# Side-chain changes in a minibinder against an Arenibacter glyoxalase

The starting design is an 84-residue minibinder that rests two helices against a helical patch of its target, a glyoxalase from Arenibacter.

Target sequence: MDTLKVKGVLETALYVSNLQVSIDFYKAIFNIDILIENQSFCALNIFNKQVLLLFQKGSASQGSSSSGGIIPPHDGFGNLHLAFCISEIDLFPWKEWLTKNKVEIESEYKWERGGTSLYFRDPDNHLLELATPGLWTIY

Starting design: GETKKEIKKRFEEGADEYIKVLLKYAKNTKDKKFSKLLKKIKKNIHEKSVKEQIKFQKKVIKESKNEIHKNVARFFLMRYEEIA

Computed backbone of the complex, before any changes:
């Protein structure tokens, strides 16, 4: 077991009611590159470290097939949660940026162990978080 | 939304606290050039016109070799260009 380790979380997924609305939101707020975009989903480059997938709700519920094989079905329900790490010196610029883009900061939470989290919503009311270092030992 | 005058007032009220955070960062990383830059930005907030502030930040972006210093200058530039 000590020799078999994953290198990290490669992808995470959110399921959205209107794909284009969500793509526009994530591009505008996070200024990130699109790796792949089609009618069913969008893959967003999270600074060459992770992939954020936005799936049109229902688009993956039947799975898919190609010459590479089968991708089994998946879907998601409810208001999900995703956190992005940011540096402490970017907290104020992020607050200004969200305000400028008329994104309401629902909560600014100061962790007892250190660090601050900004909470706000995407178009599907998924809970987004920008977190400065302090809560976790890893960022 | 907000008028340009309202944006300027809110921004300047928050900028003093932001600069304190940046000065602490500069001290902790022993970045003396950043400390000098930040003290100048702090002084300029209340002493220089929006136009002079834009010119100053553009000069920092053009001349600095430090990406963090440039990013802070880009942030101030963005805010002052919105206000102009």
């Amino acid at each position: 077991m000590d020799t078999l380790k994953v290198k990290g979380v490669l992808e995470t997924a959110l399921y959205v009611s209107n794909l284009q609305v969500s793509i526009d939101f994530y591009k505008a707020i996070f200024n990130i590159d699109i790796l792949i975009e089609n009618q069913s989903f969008c893959a967003l480059n999270i600074f060459n470290k992770q992939v954020l997938l936005l799936f049109q709700k229902g688009s993956a519920s039947q799975g898919s097939s190609s010459s590479g094989g089968i991708i089994p079905p998946h879907d998601g329900f409810g208001n999900l949660h995703l956190a992005f790490c940011i540096s402490e010196i970017d907290l104020f610029p992020w607050k200004e940026w969200l305000t400028k883009n008329k994104v309401e900061i629902e909560s600014e939470y100061k962790w007892e162990r250190g660090g601050t989290s900004l909470y706000f919503r995407d178009p599907d009311n998924h809970l987004l978080e920008l977190a400065t270092p302090g809560l976790w030992t890893i960022y | 939304g907000e008028t340009k005058k309202e944006i300027k007032k809110r921004f300047e009220e928050g900028a003093d606290e932001y600069i304190k955070v940046l000065l602490k960062y500069a001290k902790n990383t022993k970045d003396k050039k950043f400390s000098k830059l930040l003290k100048k930005i702090k002084k300029n907030i209340h002493e220089k016109s929006v136009k002079e502030q834009i010119k100053f930040q553009k000069k920092v972006i053009k001349e600095s070799k430090n990406e963090i210093h440039k990013n802070v200058a880009r942030f101030f530039l963005m805010r002052y260009e919105e206000i102009a």

Every structure and outcome described here is computed rather than measured.

On binder helix 1, R10 pairs with target E96, while F11, Y18, V21, L22 and Y25 cover target E88, I89, F92 and P93. On helix 4, F75, M78, R79 and E82 meet target F92, P93, E96, W97 and K100. Each mutant alters the binder and is compared with its parent, the working design, which is the best so far.

## R10Y

Problem: R10, on helix 1, forms a salt bridge with target E96. Classify the predicted effect of R10Y on affinity: enhancing, neutral or detrimental?

Solution: Detrimental. The mutant cannot be placed reliably on the target. Tyrosine has no positive charge to offer the glutamate, which probably accounts for the loss.

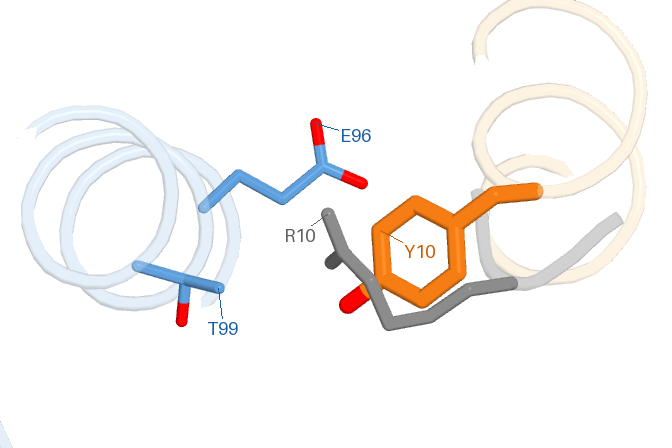
R10Y beside target E96 and T99, with the old side chain gray, the new one orange and target residues blue. Dashes in these pictures mark polar contacts in a single prediction; the discussion ignores those that don't recur across predictions.

## L22H

Problem: L22, on helix 1, leans against target I89. True or false: L22H is predicted to favor binding.

Solution: False; it is predicted to disfavor binding strongly, and no dependable arrangement emerges. A polar imidazole ring is likely a poor partner for the hydrocarbon side chain of I89.

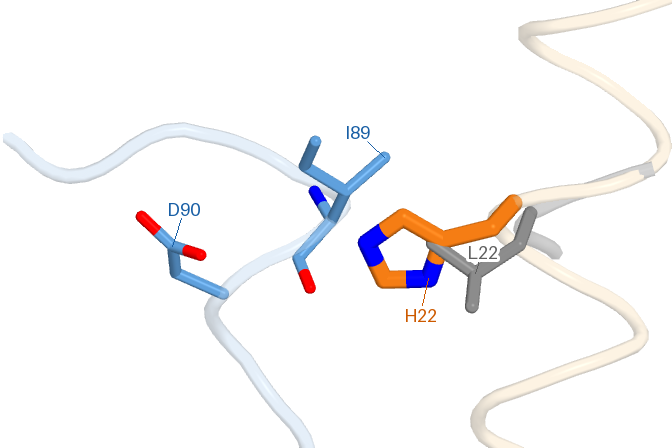
L22H overlaid on the earlier design's pose, near target I89 and D90.

## Y18M

Problem: Y18, on helix 1, hydrogen-bonds to the backbone of target I89 and lies against target F92 and P93. Is Y18M a tighter or a looser binder in the prediction?

Solution: Much looser, as modelled, with its position uncertain. Methionine is hydrophobic but has neither a flat ring nor a side-chain hydrogen-bond donor, and either omission could matter.

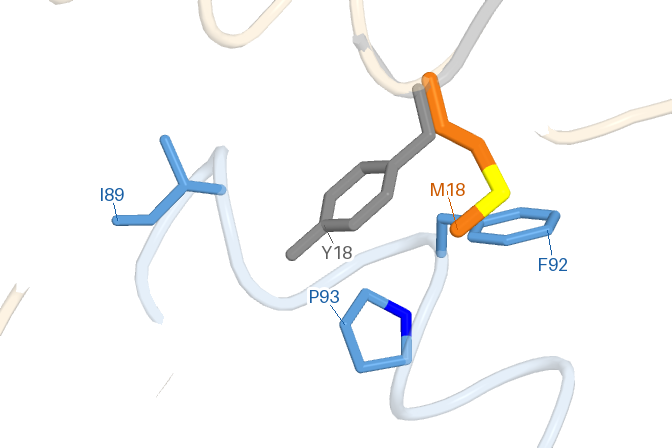
Y18M superimposed on the earlier pose, with target I89, F92 and P93.

## Y18D and V21H

Problem: Y18 engages target I89, F92 and P93, while V21, a turn along helix 1, touches target E88. Do Y18D and V21H together reduce predicted binding?

Solution: Yes, predicted binding falls sharply, and the contacts cannot be assigned. Aspartate puts a short, charged group against a nonpolar surface, a plausible cause, though the histidine may contribute too.

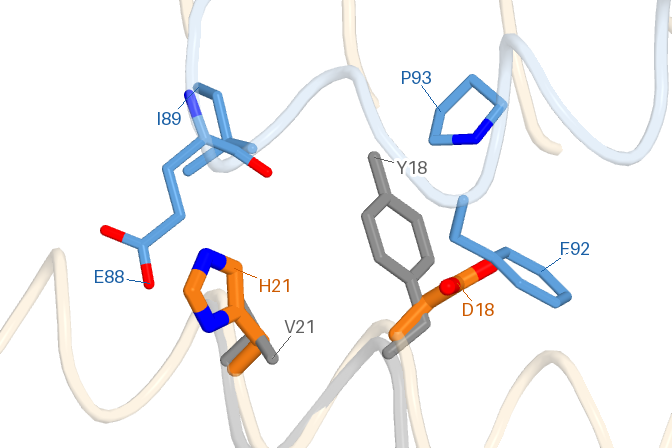
Y18D and V21H overlaid on the earlier pose, with target E88, I89, F92 and P93.

## V21P

Problem: V21 sits within helix 1, in contact with target E88. Is the computed effect of V21P on affinity enhancing, neutral or detrimental?

Solution: Strongly detrimental, with no trustworthy placement in the prediction. Proline lacks the backbone NH that a helix uses for hydrogen bonding, so it may distort the segment carrying binder Y18, L22 and Y25.

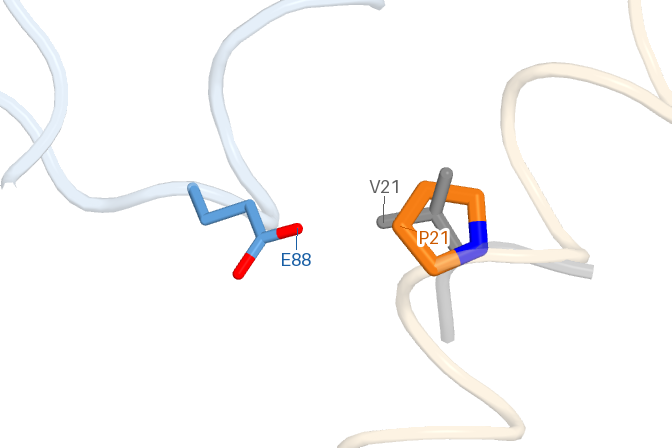
V21P superimposed on the earlier pose, next to target E88.

## I68W

Problem: I68, on helix 4, only grazes target I89. True or false: I68W is expected to favor binding.

Solution: False; predicted binding is about the same, so the change is not kept. W68 settles against I89, binder F11 reaches target E96, and binder M78 reaches target K100. However, binder Y18 loses its hydrogen bond to the I89 backbone, which may cancel those gains.

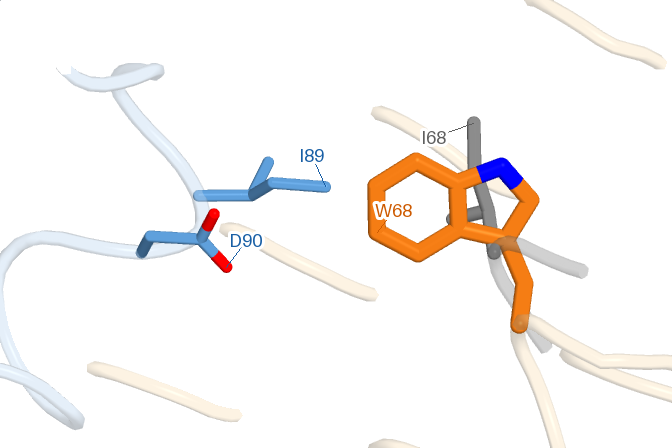
I68W with target I89 and D90.

## Y18W

Problem: Y18 gives target F92 and P93 a ring to rest on and the I89 backbone a hydrogen bond. Is Y18W predicted to be a tighter or a looser binder?

Solution: Tighter in the prediction, and this mutant becomes the working design. W18 keeps the same partners and the hydrogen bond, so the contacts alone do not explain the gain. Plausibly the indole NH stands in for the hydroxyl while the broader ring covers the patch more fully.

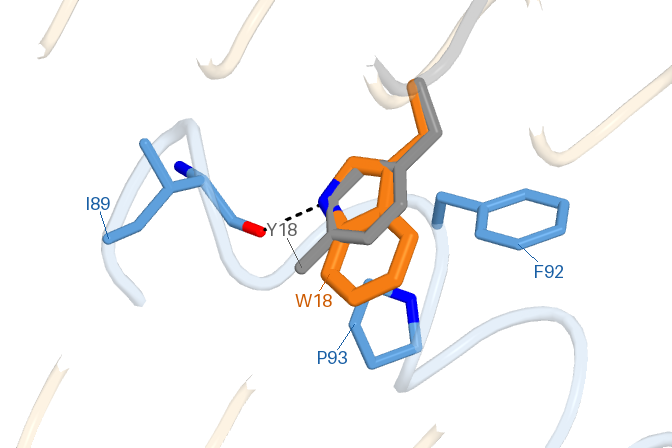
Y18W with target I89, F92 and P93.

## G14I and W18L

Problem: G14, on helix 1, just brushes target F92, and W18 engages target I89, F92 and P93. Do G14I and W18L together reduce modelled binding?

Solution: Yes, modelled binding drops greatly, leaving no clear bound arrangement. Leucine gives up both ring and donor, and isoleucine may crowd a space that glycine leaves open. Their effects cannot be separated here.

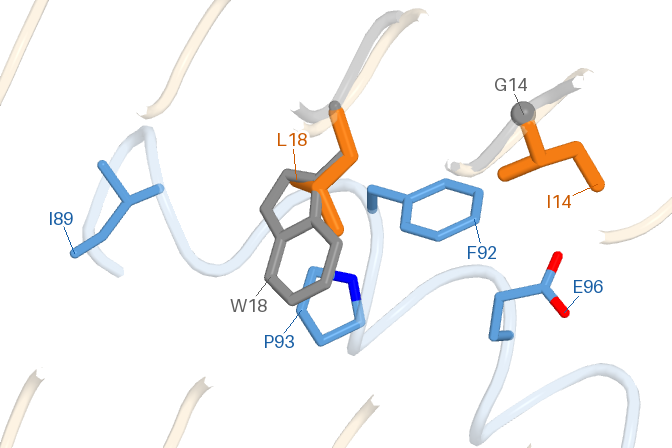
G14I and W18L overlaid on the earlier pose, with target I89, F92, P93 and E96.

## W18L and E82R

Problem: W18 meets target I89, F92 and P93, while E82, on helix 4, lies against target K100 and forms a salt bridge with it. Classify the predicted effect of W18L with E82R: enhancing, neutral or detrimental?

Solution: Detrimental by a wide margin, and the modelled placement is unreliable. Arginine could repel K100, while leucine again removes the indole. Both mutants containing L18 fare badly, which casts suspicion on it without isolating it.

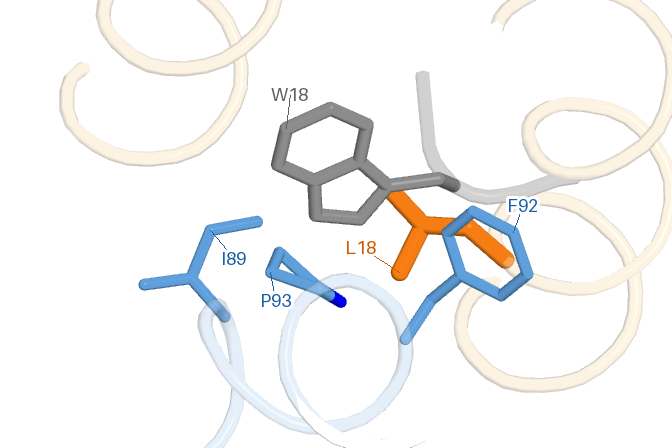
The W18L change with target I89, F92 and P93.

## Y25E

Problem: Y25, on helix 1, rests on target I89. True or false: relative to the working design, Y25E would favor computed binding.

Solution: False; it disfavors computed binding. E25 still touches I89, but a carboxylate that prefers water probably covers this greasy side chain less well than a ring does.

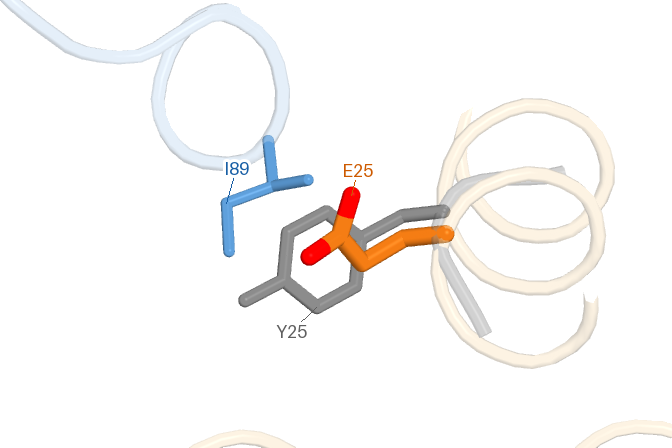
Y25E beside target I89.

## W18F

Problem: W18 covers target F92 and P93 and hydrogen-bonds to the target backbone at I89. Is W18F modelled as a tighter or a looser binder?

Solution: Far looser in the prediction, with no well-defined position. Phenylalanine is tyrosine without the hydroxyl, and tyrosine supports the interface here. The comparison suggests that a ring alone is insufficient and the hydrogen bond matters.

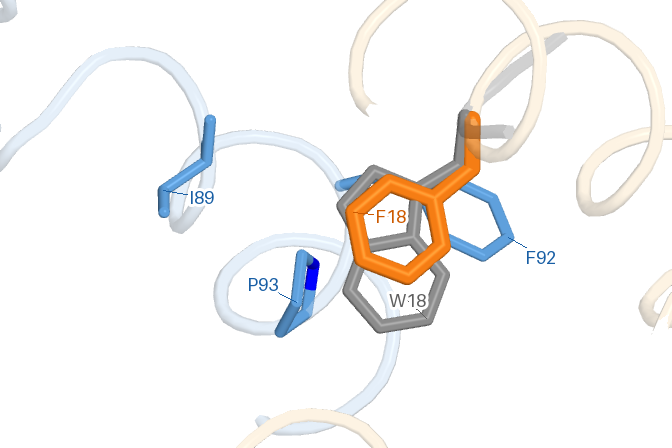
W18F with target I89, F92 and P93.

## Y25L

Problem: Y25 presents an aromatic side chain to target I89. Does Y25L reduce predicted binding?

Solution: Yes, predicted binding weakens, although L25 maintains contact with I89. Since charged glutamate and nonpolar leucine both fall short, the size or flat shape of tyrosine may count for more than hydrophobicity alone.

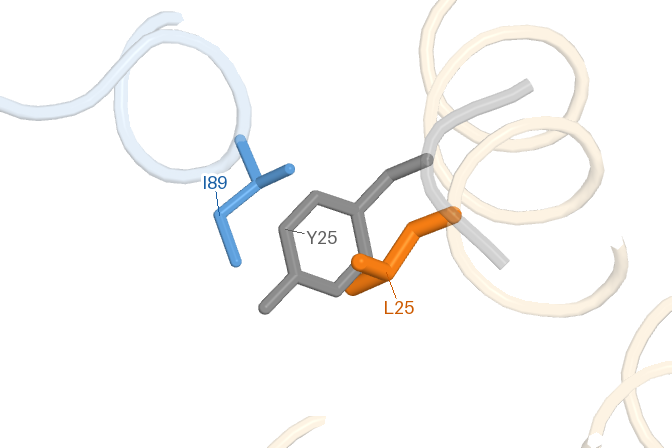
Y25L beside target I89.

## L22M

Problem: L22 makes a nonpolar contact with target I89. Is the expected effect of L22M on affinity enhancing, neutral or detrimental?

Solution: Detrimental, as computed. M22 still reaches I89, but its flexible, unbranched chain may fit less snugly than leucine. The loss is milder than that seen earlier with histidine, consistent with a preference for nonpolar character.

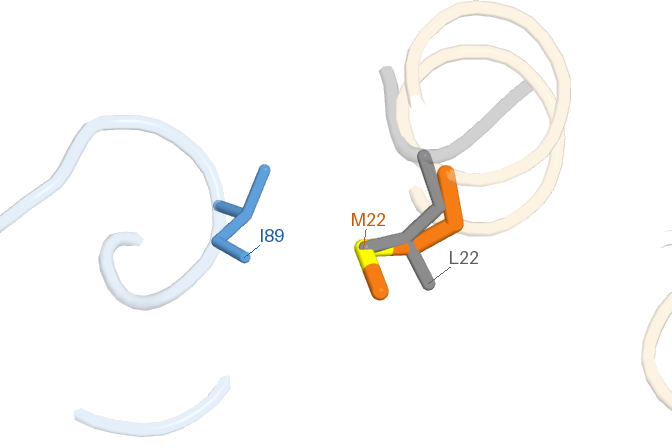
L22M beside target I89.

## R79V and A84Q

Problem: R79, on helix 4, forms a salt bridge with target E96, while A84, in the loop ending the binder, has no lasting target contact. True or false: R79V with A84Q is predicted to favor binding.

Solution: True. Predicted binding improves, and both changes join W18 in the working design. Neither V79 nor Q84 touches the target consistently, so the contacts leave the gain unexplained and neither change can be credited alone. The salt bridge from R79 appears dispensable in this combination.

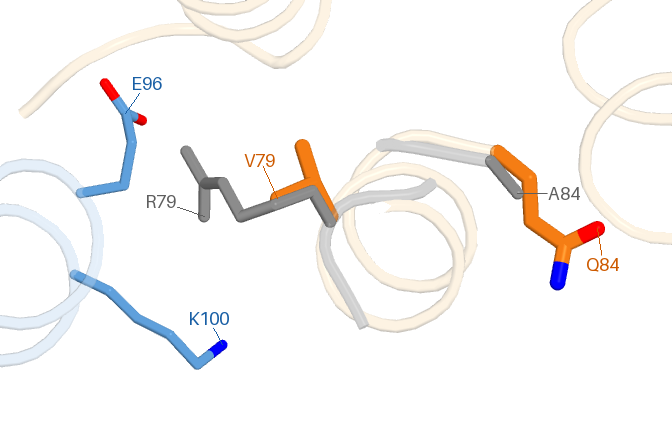
R79V and A84Q with target E96 and K100.

## W18V

Problem: W18 still spans target F92 and P93 and bonds to the I89 backbone. Relative to the working design, is W18V expected to bind more tightly or more loosely?

Solution: Much more loosely, by prediction, and its placement is unresolved. Valine is probably too short to span the patch, and its side chain cannot donate a hydrogen bond.

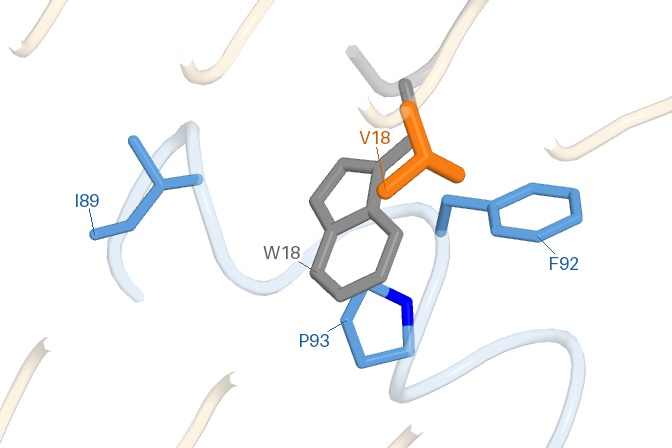
W18V with target I89, F92 and P93.

## F75L

Problem: In the working design, F75 on helix 4 contacts target P93 and E96. Does F75L reduce computed binding?

Solution: No, it increases computed binding and is kept. L75 retains both partners and adds target F92, while binder I68 now sits against target I89. The smaller side chain may let helix 4 settle more closely.

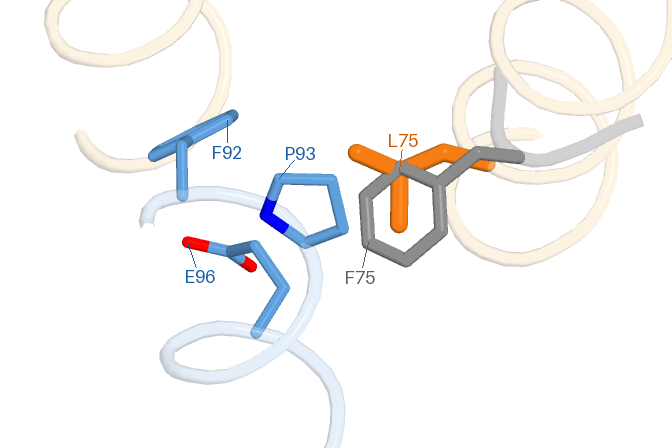
F75L with target F92, P93 and E96.

## The design with Y18W, F75L, R79V and A84Q

This combination is the best overall, with a confidently modelled interface and predicted binding far better than at the start.

Final design: GETKKEIKKRFEEGADEWIKVLLKYAKNTKDKKFSKLLKKIKKNIHEKSVKEQIKFQKKVIKESKNEIHKNVARLFLMVYEEIQ

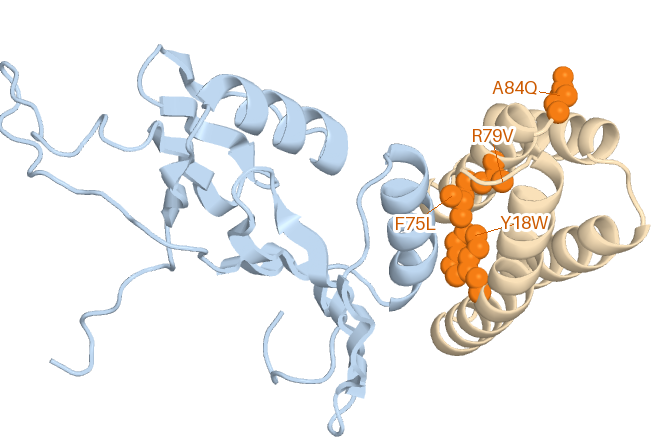
The whole final complex, with the target pale blue, the binder pale orange and side chains that differ from the start as orange spheres.

## What this target wants from a binder

The predictions favor close coverage of the nonpolar patch formed by target I89, F92 and P93. Binder position 18 does best with an aromatic side chain that can also hydrogen-bond to the I89 backbone, tryptophan ahead of tyrosine. Around I89, they favor leucine at binder position 22 and tyrosine at 25. At 75, leucine outdoes phenylalanine, while extra bulk at 68 brings no net benefit.

Beside that patch, the favored design pairs binder R10 with target E96 and binder E82 with target K100, though only R10 is tested alone. Binder F11 and M78 also make contact but are never varied, and V79 and Q84 are supported only as a pair.

The predictions argue against side chains lacking the ring or donor at binder position 18, proline at 21, histidine or methionine at 22, glutamate or leucine at 25, and tyrosine in place of the charge at 10.